# A nanobody against a BppU N-terminal domain-containing protein

The starting design is a nanobody that lies along the strands of a BppU N-terminal domain-containing protein from Acidaminococcus intestini, with all three CDR loops in contact. Every structure here is computed, and every effect on binding comes from calculation rather than experiment.

Target: MKFDQKSKLLTMIRGDSGTLTVSIVNSQGEEAEAPEMVLSIRKRLESKEYALQVPYDAETKAFTFEHKDTAELKPGNYVWDIECRKDGRVTTLGPFTCKVVGDVTREVV

Starting nanobody: QVQLQESGGGLVQAGGSLRLSCAASGNNDLILTMGWYRQAPGKEREFVAAIFWNGNTYYADSVKGRFTISRDNAKNTVYLQMNSLKPEDTAVYYCASNGTRYWGQGTQVTVSS

Backbone model:
Amino acid sequence: MKFDQKSKLLTMIRGDSGTLTVSIVNSQGEEAEAPEMVLSIRKRLESKEYALQVPYDAETKAFTFEHKDTAELKPGNYVWDIECRKDGRVTTLGPFTCKVVGDVTREVV
Amino acid sequence: QVQLQESGGGLVQAGGSLRLSCAASGNNDLILTMGWYRQAPGKEREFVAAIFWNGNTYYADSVKGRFTISRDNAKNTVYLQMNSLKPEDTAVYYCASNGTRYWGQGTQVTVSS
């Protein structure tokens, strides 16, 4: 899994594991309690179905993508975002582009 | 992991201006905040300014109204515009990301009276 800081492009090889690390800090840059966060992947912004959803894990400070979940994604272009929930308020970071790359030759091994 | 590269420090007379830049790069980390800290000789590092992913900005009281933090998302770069500089602003200025998790090497700012 590869993440580009400038474009926020998330690139996955289907069937691969990966992590996206994120730290939550206060206005002084000190570590703070993370809000409830969920990373969602959909084929299009208007899609009602999620292709994948990953909750934030405060212990690892990451979104973790498991092999079995990424293996079910068809290769192609998707969109992703992070939804944060705190004090009854919902905010969204995104939408951004996610690219799923097929590795059919590697997978038969 | 995140790498930070600062530029724009130098020598300037009191009342002058400087603009600092910090470019961020790295993999597998989502940068939600970028900011600036400074350390004068013999003093502790202190917070200067931060910008959050939602565009919110925060400033130390000593720089409010004189310094402006901004971001260019396309370049993944943060800027610190420093106006009305004072001799007490003399310090090494450090870029930081995700609070104090990652640091640049620092750039010297010297304000002469």

Numbering runs sequentially along each chain, not by an antibody scheme. In CDR1, Asn28 and Leu30 form backbone hydrogen bonds with the target's Thr21, and the Leu30 side chain nestles among the target's Phe3, Lys8, Leu20 and Val22. In CDR2, Phe52 covers target residues 25 to 27, while Trp53 rests on the target's Thr91 and Leu93. Asn98 and Arg101 of CDR3 meet the target's Ser23.

Each variant is compared with the reference, the best design so far, and every change is made in the nanobody.

## The CDR3 edge

What happens on changing threonine 100 to serine? The variant underperforms in silico. Thr100 only grazes the target's Gly29, yet removing its methyl group leaves no reliable pose. So light a contact does not explain the loss.

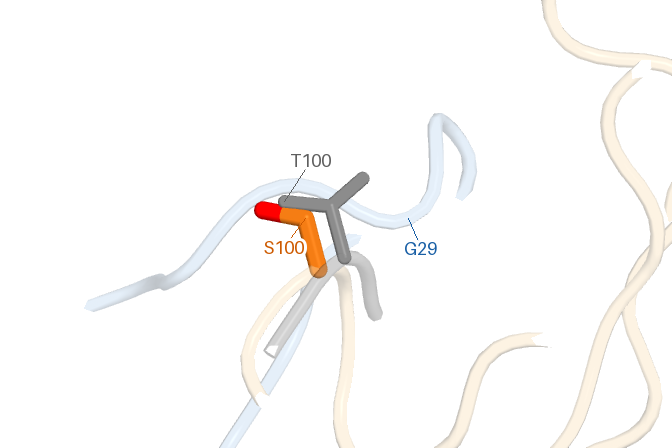
Threonine 100 to serine near the target's Gly29, with the old side chain gray, the new one orange and target residues blue. Only one of the repeated predictions is pictured each time, with dashes for its possible hydrogen bonds; the text goes by what most predictions agree on, which may be fewer bonds.

How does asparagine 27 to aspartate fare together with glycine 99 to leucine? The pair is disfavored by the calculation. In the reference, Asn27 of CDR1 brushes the target's Phe3, and Gly99 brushes its Val25 and Gly29. The variant cannot be placed with confidence, and either the new charge or the new bulk could be responsible.

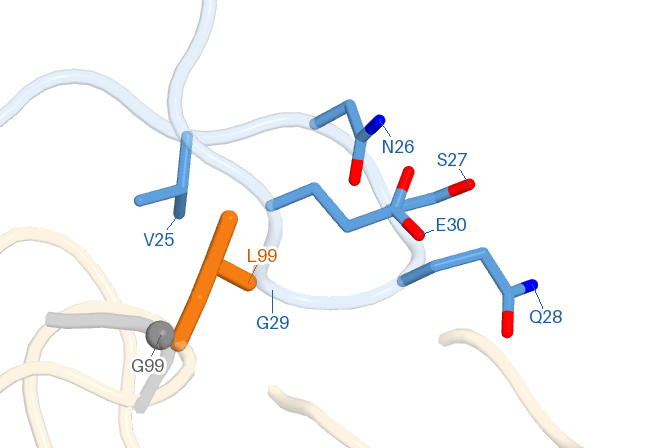
Glycine 99 to leucine, laid onto the reference pose beside target residues Val25 to Glu30.

And glycine 99 to leucine alone? It comes out behind in the prediction, again without a dependable pose. Leucine is therefore enough to cause a loss, perhaps because the loop needs glycine's small size or backbone freedom.

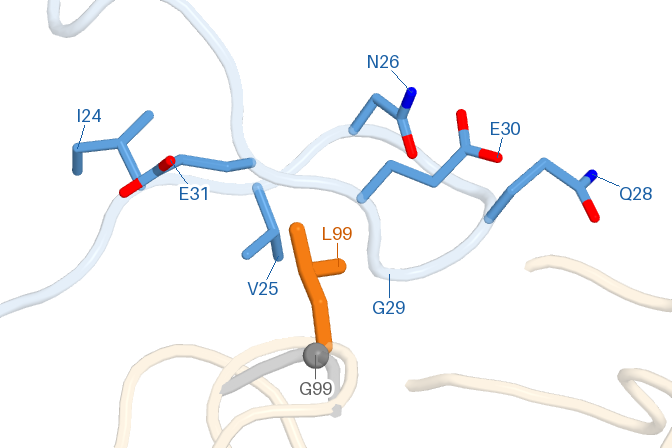
Glycine 99 to leucine, overlaid on the reference pose near the target's Val25, Asn26, Gln28 and Gly29.

What about threonine 100 to isoleucine? This is predicted to destabilize the complex, and the pose is uncertain. Isoleucine keeps threonine's branched shape but lacks its hydroxyl, while serine does the reverse. The position beside the target's Gly29 may need both features.

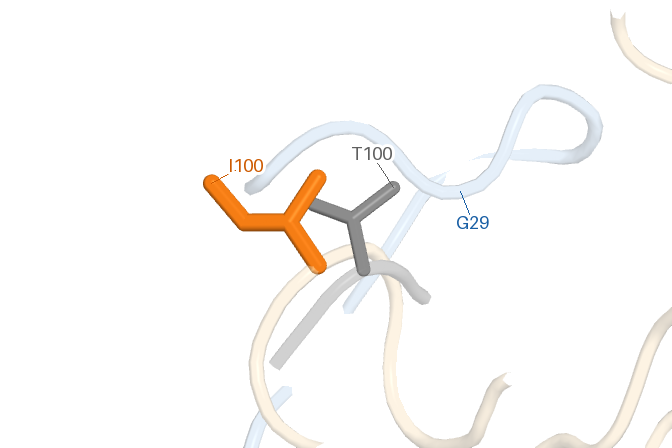
Threonine 100 to isoleucine, placed on the reference pose by the target's Gly29.

## CDR1 and its neighboring loops

What comes of combining glycine 26 to serine with asparagine 28 to serine? The variant outperforms the starting design in silico by a wide margin and becomes the reference. Gly26 only skimmed the target's Phe3 and Gln5, whereas Ser26 makes a backbone-to-backbone hydrogen bond with Gln5. Ser28 keeps the backbone bond to the target's Thr21.

Other contacts with the target's Gln5 rearrange: the nanobody's Ile31 gains a backbone hydrogen bond to it, Asp29 loses one, and Asn76 stops packing against it. CDR1 seems to settle differently, though this variant cannot divide the credit between the two serines.

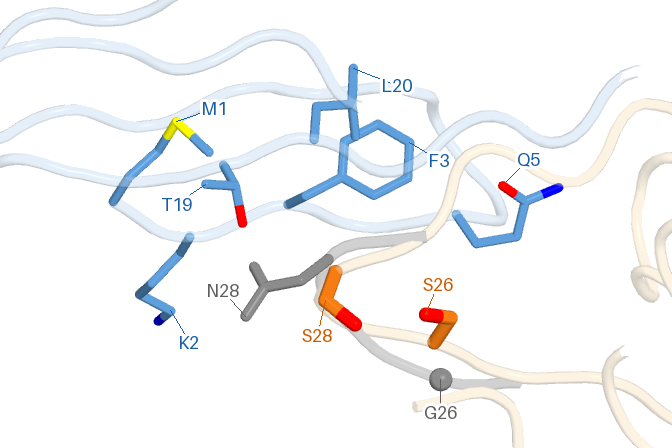
Glycine 26 to serine and asparagine 28 to serine, with the target's Phe3, Gln5, Thr19 and Leu20.

What does asparagine 98 to serine do? It is favored by the calculation and joins the two CDR1 serines in the new reference. Asn98 packed against the target's Ser23, while Ser98 has only glancing contact with Ser23 and Val25. In exchange, the nanobody's Thr100 gains a backbone-to-backbone hydrogen bond with the target's Gly29, and Arg101 bonds to the target's Ser23, as it did in the starting design. A shorter side chain may let its neighbors sit better.

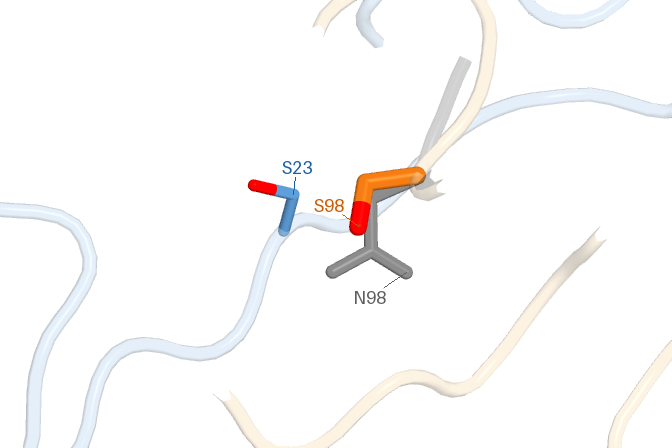
Asparagine 98 to serine beside the target's Ser23.

How does the complex respond to isoleucine 31 to arginine? The variant falls far behind in the prediction, with no trustworthy pose. Ile31 both packs against the target's Gln5 and bonds to it through the backbone. A long, positive side chain may fit poorly here, close to the target's Lys6 and Lys8.

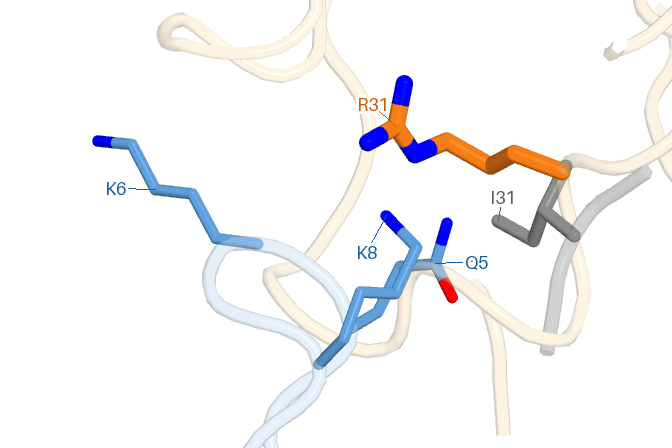
Isoleucine 31 to arginine, laid onto the reference pose near the target's Gln5, Lys6 and Lys8.

What follows from phenylalanine 52 to isoleucine plus threonine 100 to histidine? Together they are predicted to destabilize the complex greatly, and no clear pose emerges. One change removes the flat ring covering the target's Val25, Asn26 and Ser27. The other puts a ring on the residue whose backbone bonds to the target's Gly29. Their effects cannot be separated.

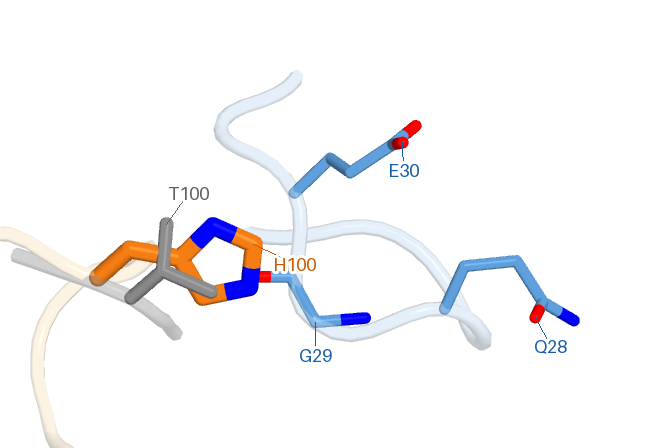
Threonine 100 to histidine with the target's Gln28, Gly29 and Glu30.

What if the reference takes serine 26 to glycine, restoring the original residue? The reversal is strongly disfavored by the calculation and yields no convincing pose. Since Ser28 and Ser98 remain, this isolates Ser26 as important in this design. Its bond to the target's Gln5 uses the backbone, which glycine also has, so serine probably helps by restraining the loop's shape.

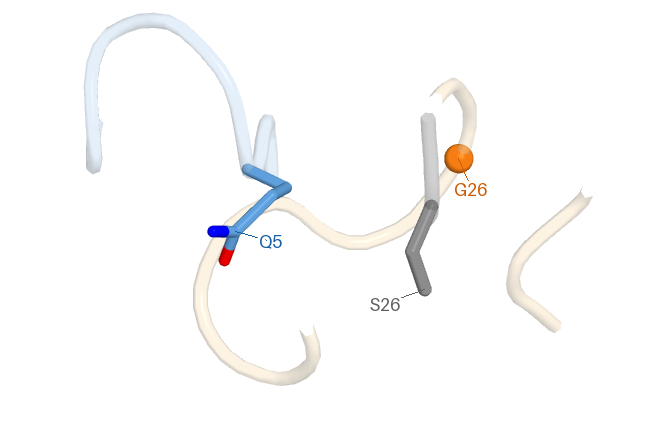
Serine 26 to glycine, overlaid on the reference pose at the target's Gln5.

Where does aspartate 29 to tyrosine land? It underperforms badly in silico. Tyr29 packs against the target's Thr21 as Asp29 did, and the nanobody's Asn27 gains a backbone bond with the target's Phe3. Over in CDR3, however, Arg101 loses its hydrogen bond to the target's Ser23. The larger residue may shift the whole nanobody, but these contacts hardly account for so large a drop.

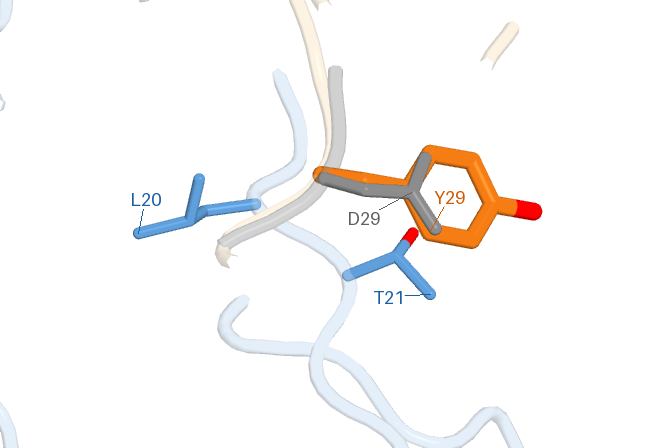
Aspartate 29 to tyrosine next to the target's Leu20 and Thr21.

What is the effect of leucine 30 to methionine with arginine 101 to aspartate? The pair comes out far behind in the prediction and has no reliable pose. Methionine puts a more flexible chain where Leu30 fits among the target's Phe3, Lys8, Leu20 and Val22. Aspartate shortens the residue that bonds to the target's Ser23 and reverses its charge. Either could be costly.

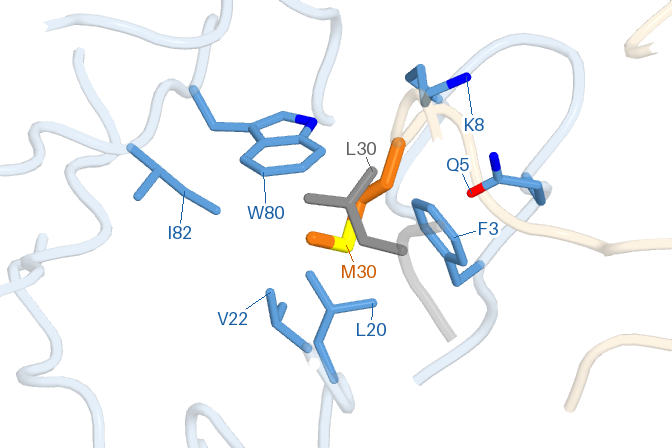
Leucine 30 to methionine, placed on the reference pose among the target's Phe3, Lys8, Leu20, Val22, Trp80 and Ile82.

## Along the target's Thr21 to Gly29

How does threonine 100 to alanine compare? It is disfavored by the calculation. The backbone bond to the target's Gly29 fades to a faint touch, and the nanobody's Arg101 now lies near the like-charged Lys61 of the target. As with serine and isoleucine, the loss suggests that threonine's branch and hydroxyl together help position CDR3.

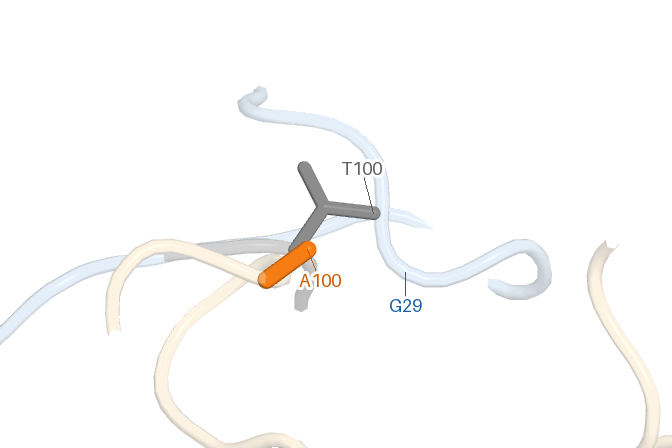
Threonine 100 to alanine by the target's Gly29.

What does tyrosine 58 to asparagine bring? The change is predicted to destabilize the complex. Tyr58 in CDR2 lay against the target's Ser27, and Asn58 instead hydrogen-bonds to that residue's backbone. Meanwhile the nanobody's Trp53 loses its packing on the target's Thr91, and Thr100 loses its bond to the target's Gly29. One new hydrogen bond apparently cannot replace the ring's broad support.

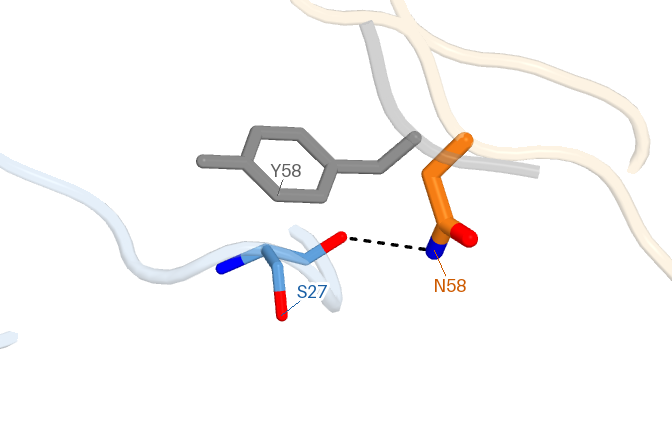
Tyrosine 58 to asparagine at the target's Ser27.

What about aspartate 29 to serine? The variant underperforms in silico. Packing against the target's Thr21 gives way to light contacts with its Phe3, Gln5, Leu20 and Thr21. As with tyrosine, the nanobody's Asn27 gains a backbone bond to the target's Phe3 while CDR3 loses a bond, here between Thr100 and the target's Gly29. Aspartate may hold CDR1 in a way that lets both loops engage.

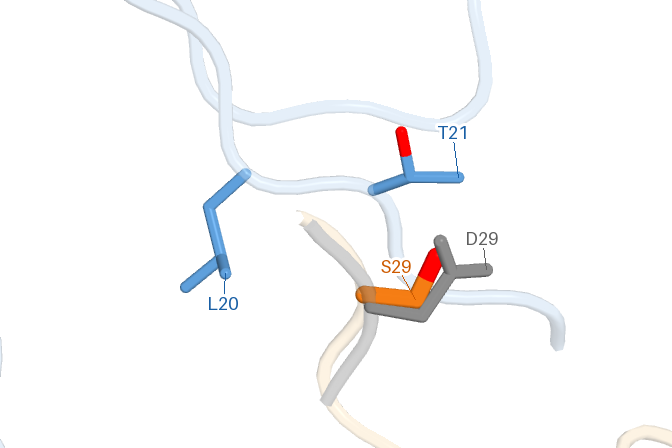
Aspartate 29 to serine beside the target's Leu20 and Thr21.

How does glycine 99 to serine turn out? It comes out behind in the prediction. Gly99 skimmed the target's Val25 and Gly29, but Ser99 keeps no consistent contact, and neighboring Thr100 loses its bond to the target's Gly29. Even a small side chain appears to disturb the loop.

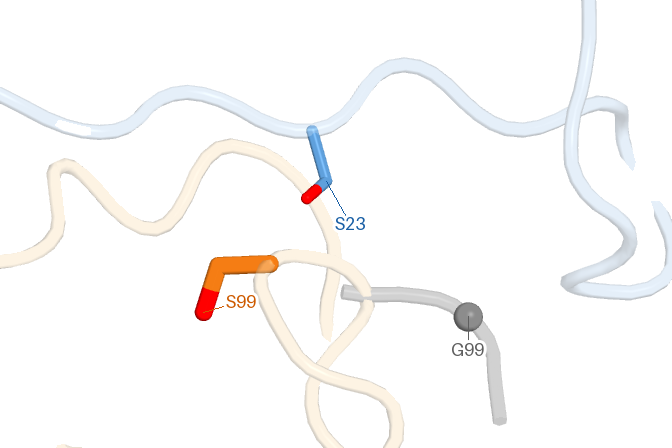
Glycine 99 to serine near the target's Ser23, with the reference laid onto the variant's pose.

And glycine 99 to isoleucine? It is heavily disfavored by the calculation, with no dependable pose. Serine, leucine and isoleucine all trail glycine beside the target's Val25 and Gly29. Isoleucine's branch next to the backbone may be especially hard for this loop to accommodate.

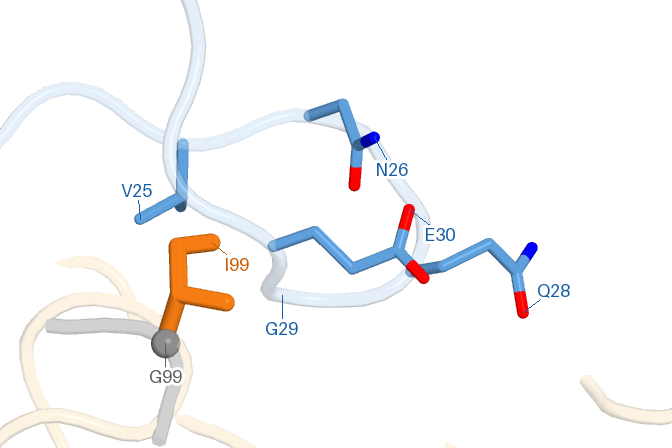
Glycine 99 to isoleucine, laid onto the reference pose near the target's Val25, Asn26, Gln28, Gly29 and Glu30.

## The whole interface

The best design carries glycine 26 to serine, asparagine 28 to serine and asparagine 98 to serine. It comes out far ahead of the starting design in the prediction, with a confidently modelled interface.

Final nanobody: QVQLQESGGGLVQAGGSLRLSCAASSNSDLILTMGWYRQAPGKEREFVAAIFWNGNTYYADSVKGRFTISRDNAKNTVYLQMNSLKPEDTAVYYCASSGTRYWGQGTQVTVSS

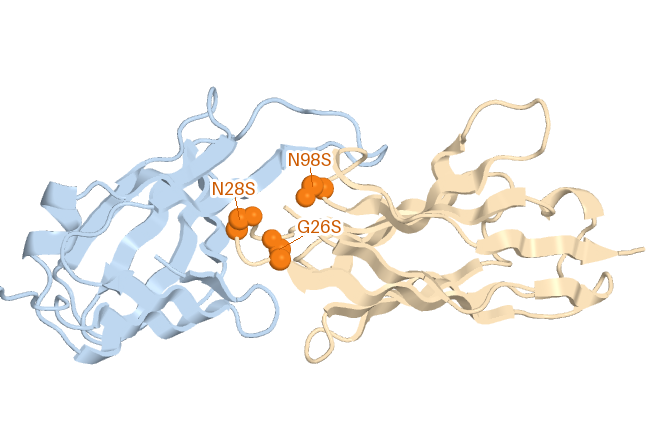
The final complex, with the target pale blue, the nanobody pale orange and the changed side chains as orange spheres.

Against this target, the predictions favor a CDR1 that bonds through its backbone to the target's Gln5 and Thr21. That means serine over glycine at 26, aspartate at 29 and isoleucine over arginine at 31. Ser28 is compatible with this arrangement, though never tested alone. In CDR2, the ring of Tyr58 is preferred to a small polar group against the target's Ser27. In CDR3, the favored run is serine at 98, glycine at 99 and threonine at 100, whose backbone reaches the target's Gly29.

The nanobody's Leu30, Phe52 and Trp53 supply much of the modelled nonpolar packing, Arg101 bonds to the target's Ser23, and framework residues Tyr37 and Phe47 hold the target's Gln28. None of these is changed alone, so the case for keeping them rests mainly on their contacts. The predictions advise against any of the tested side chains at 99, replacing Thr100, bulk at 29, a long positive residue at 31, and gaining one local hydrogen bond at the cost of contacts elsewhere.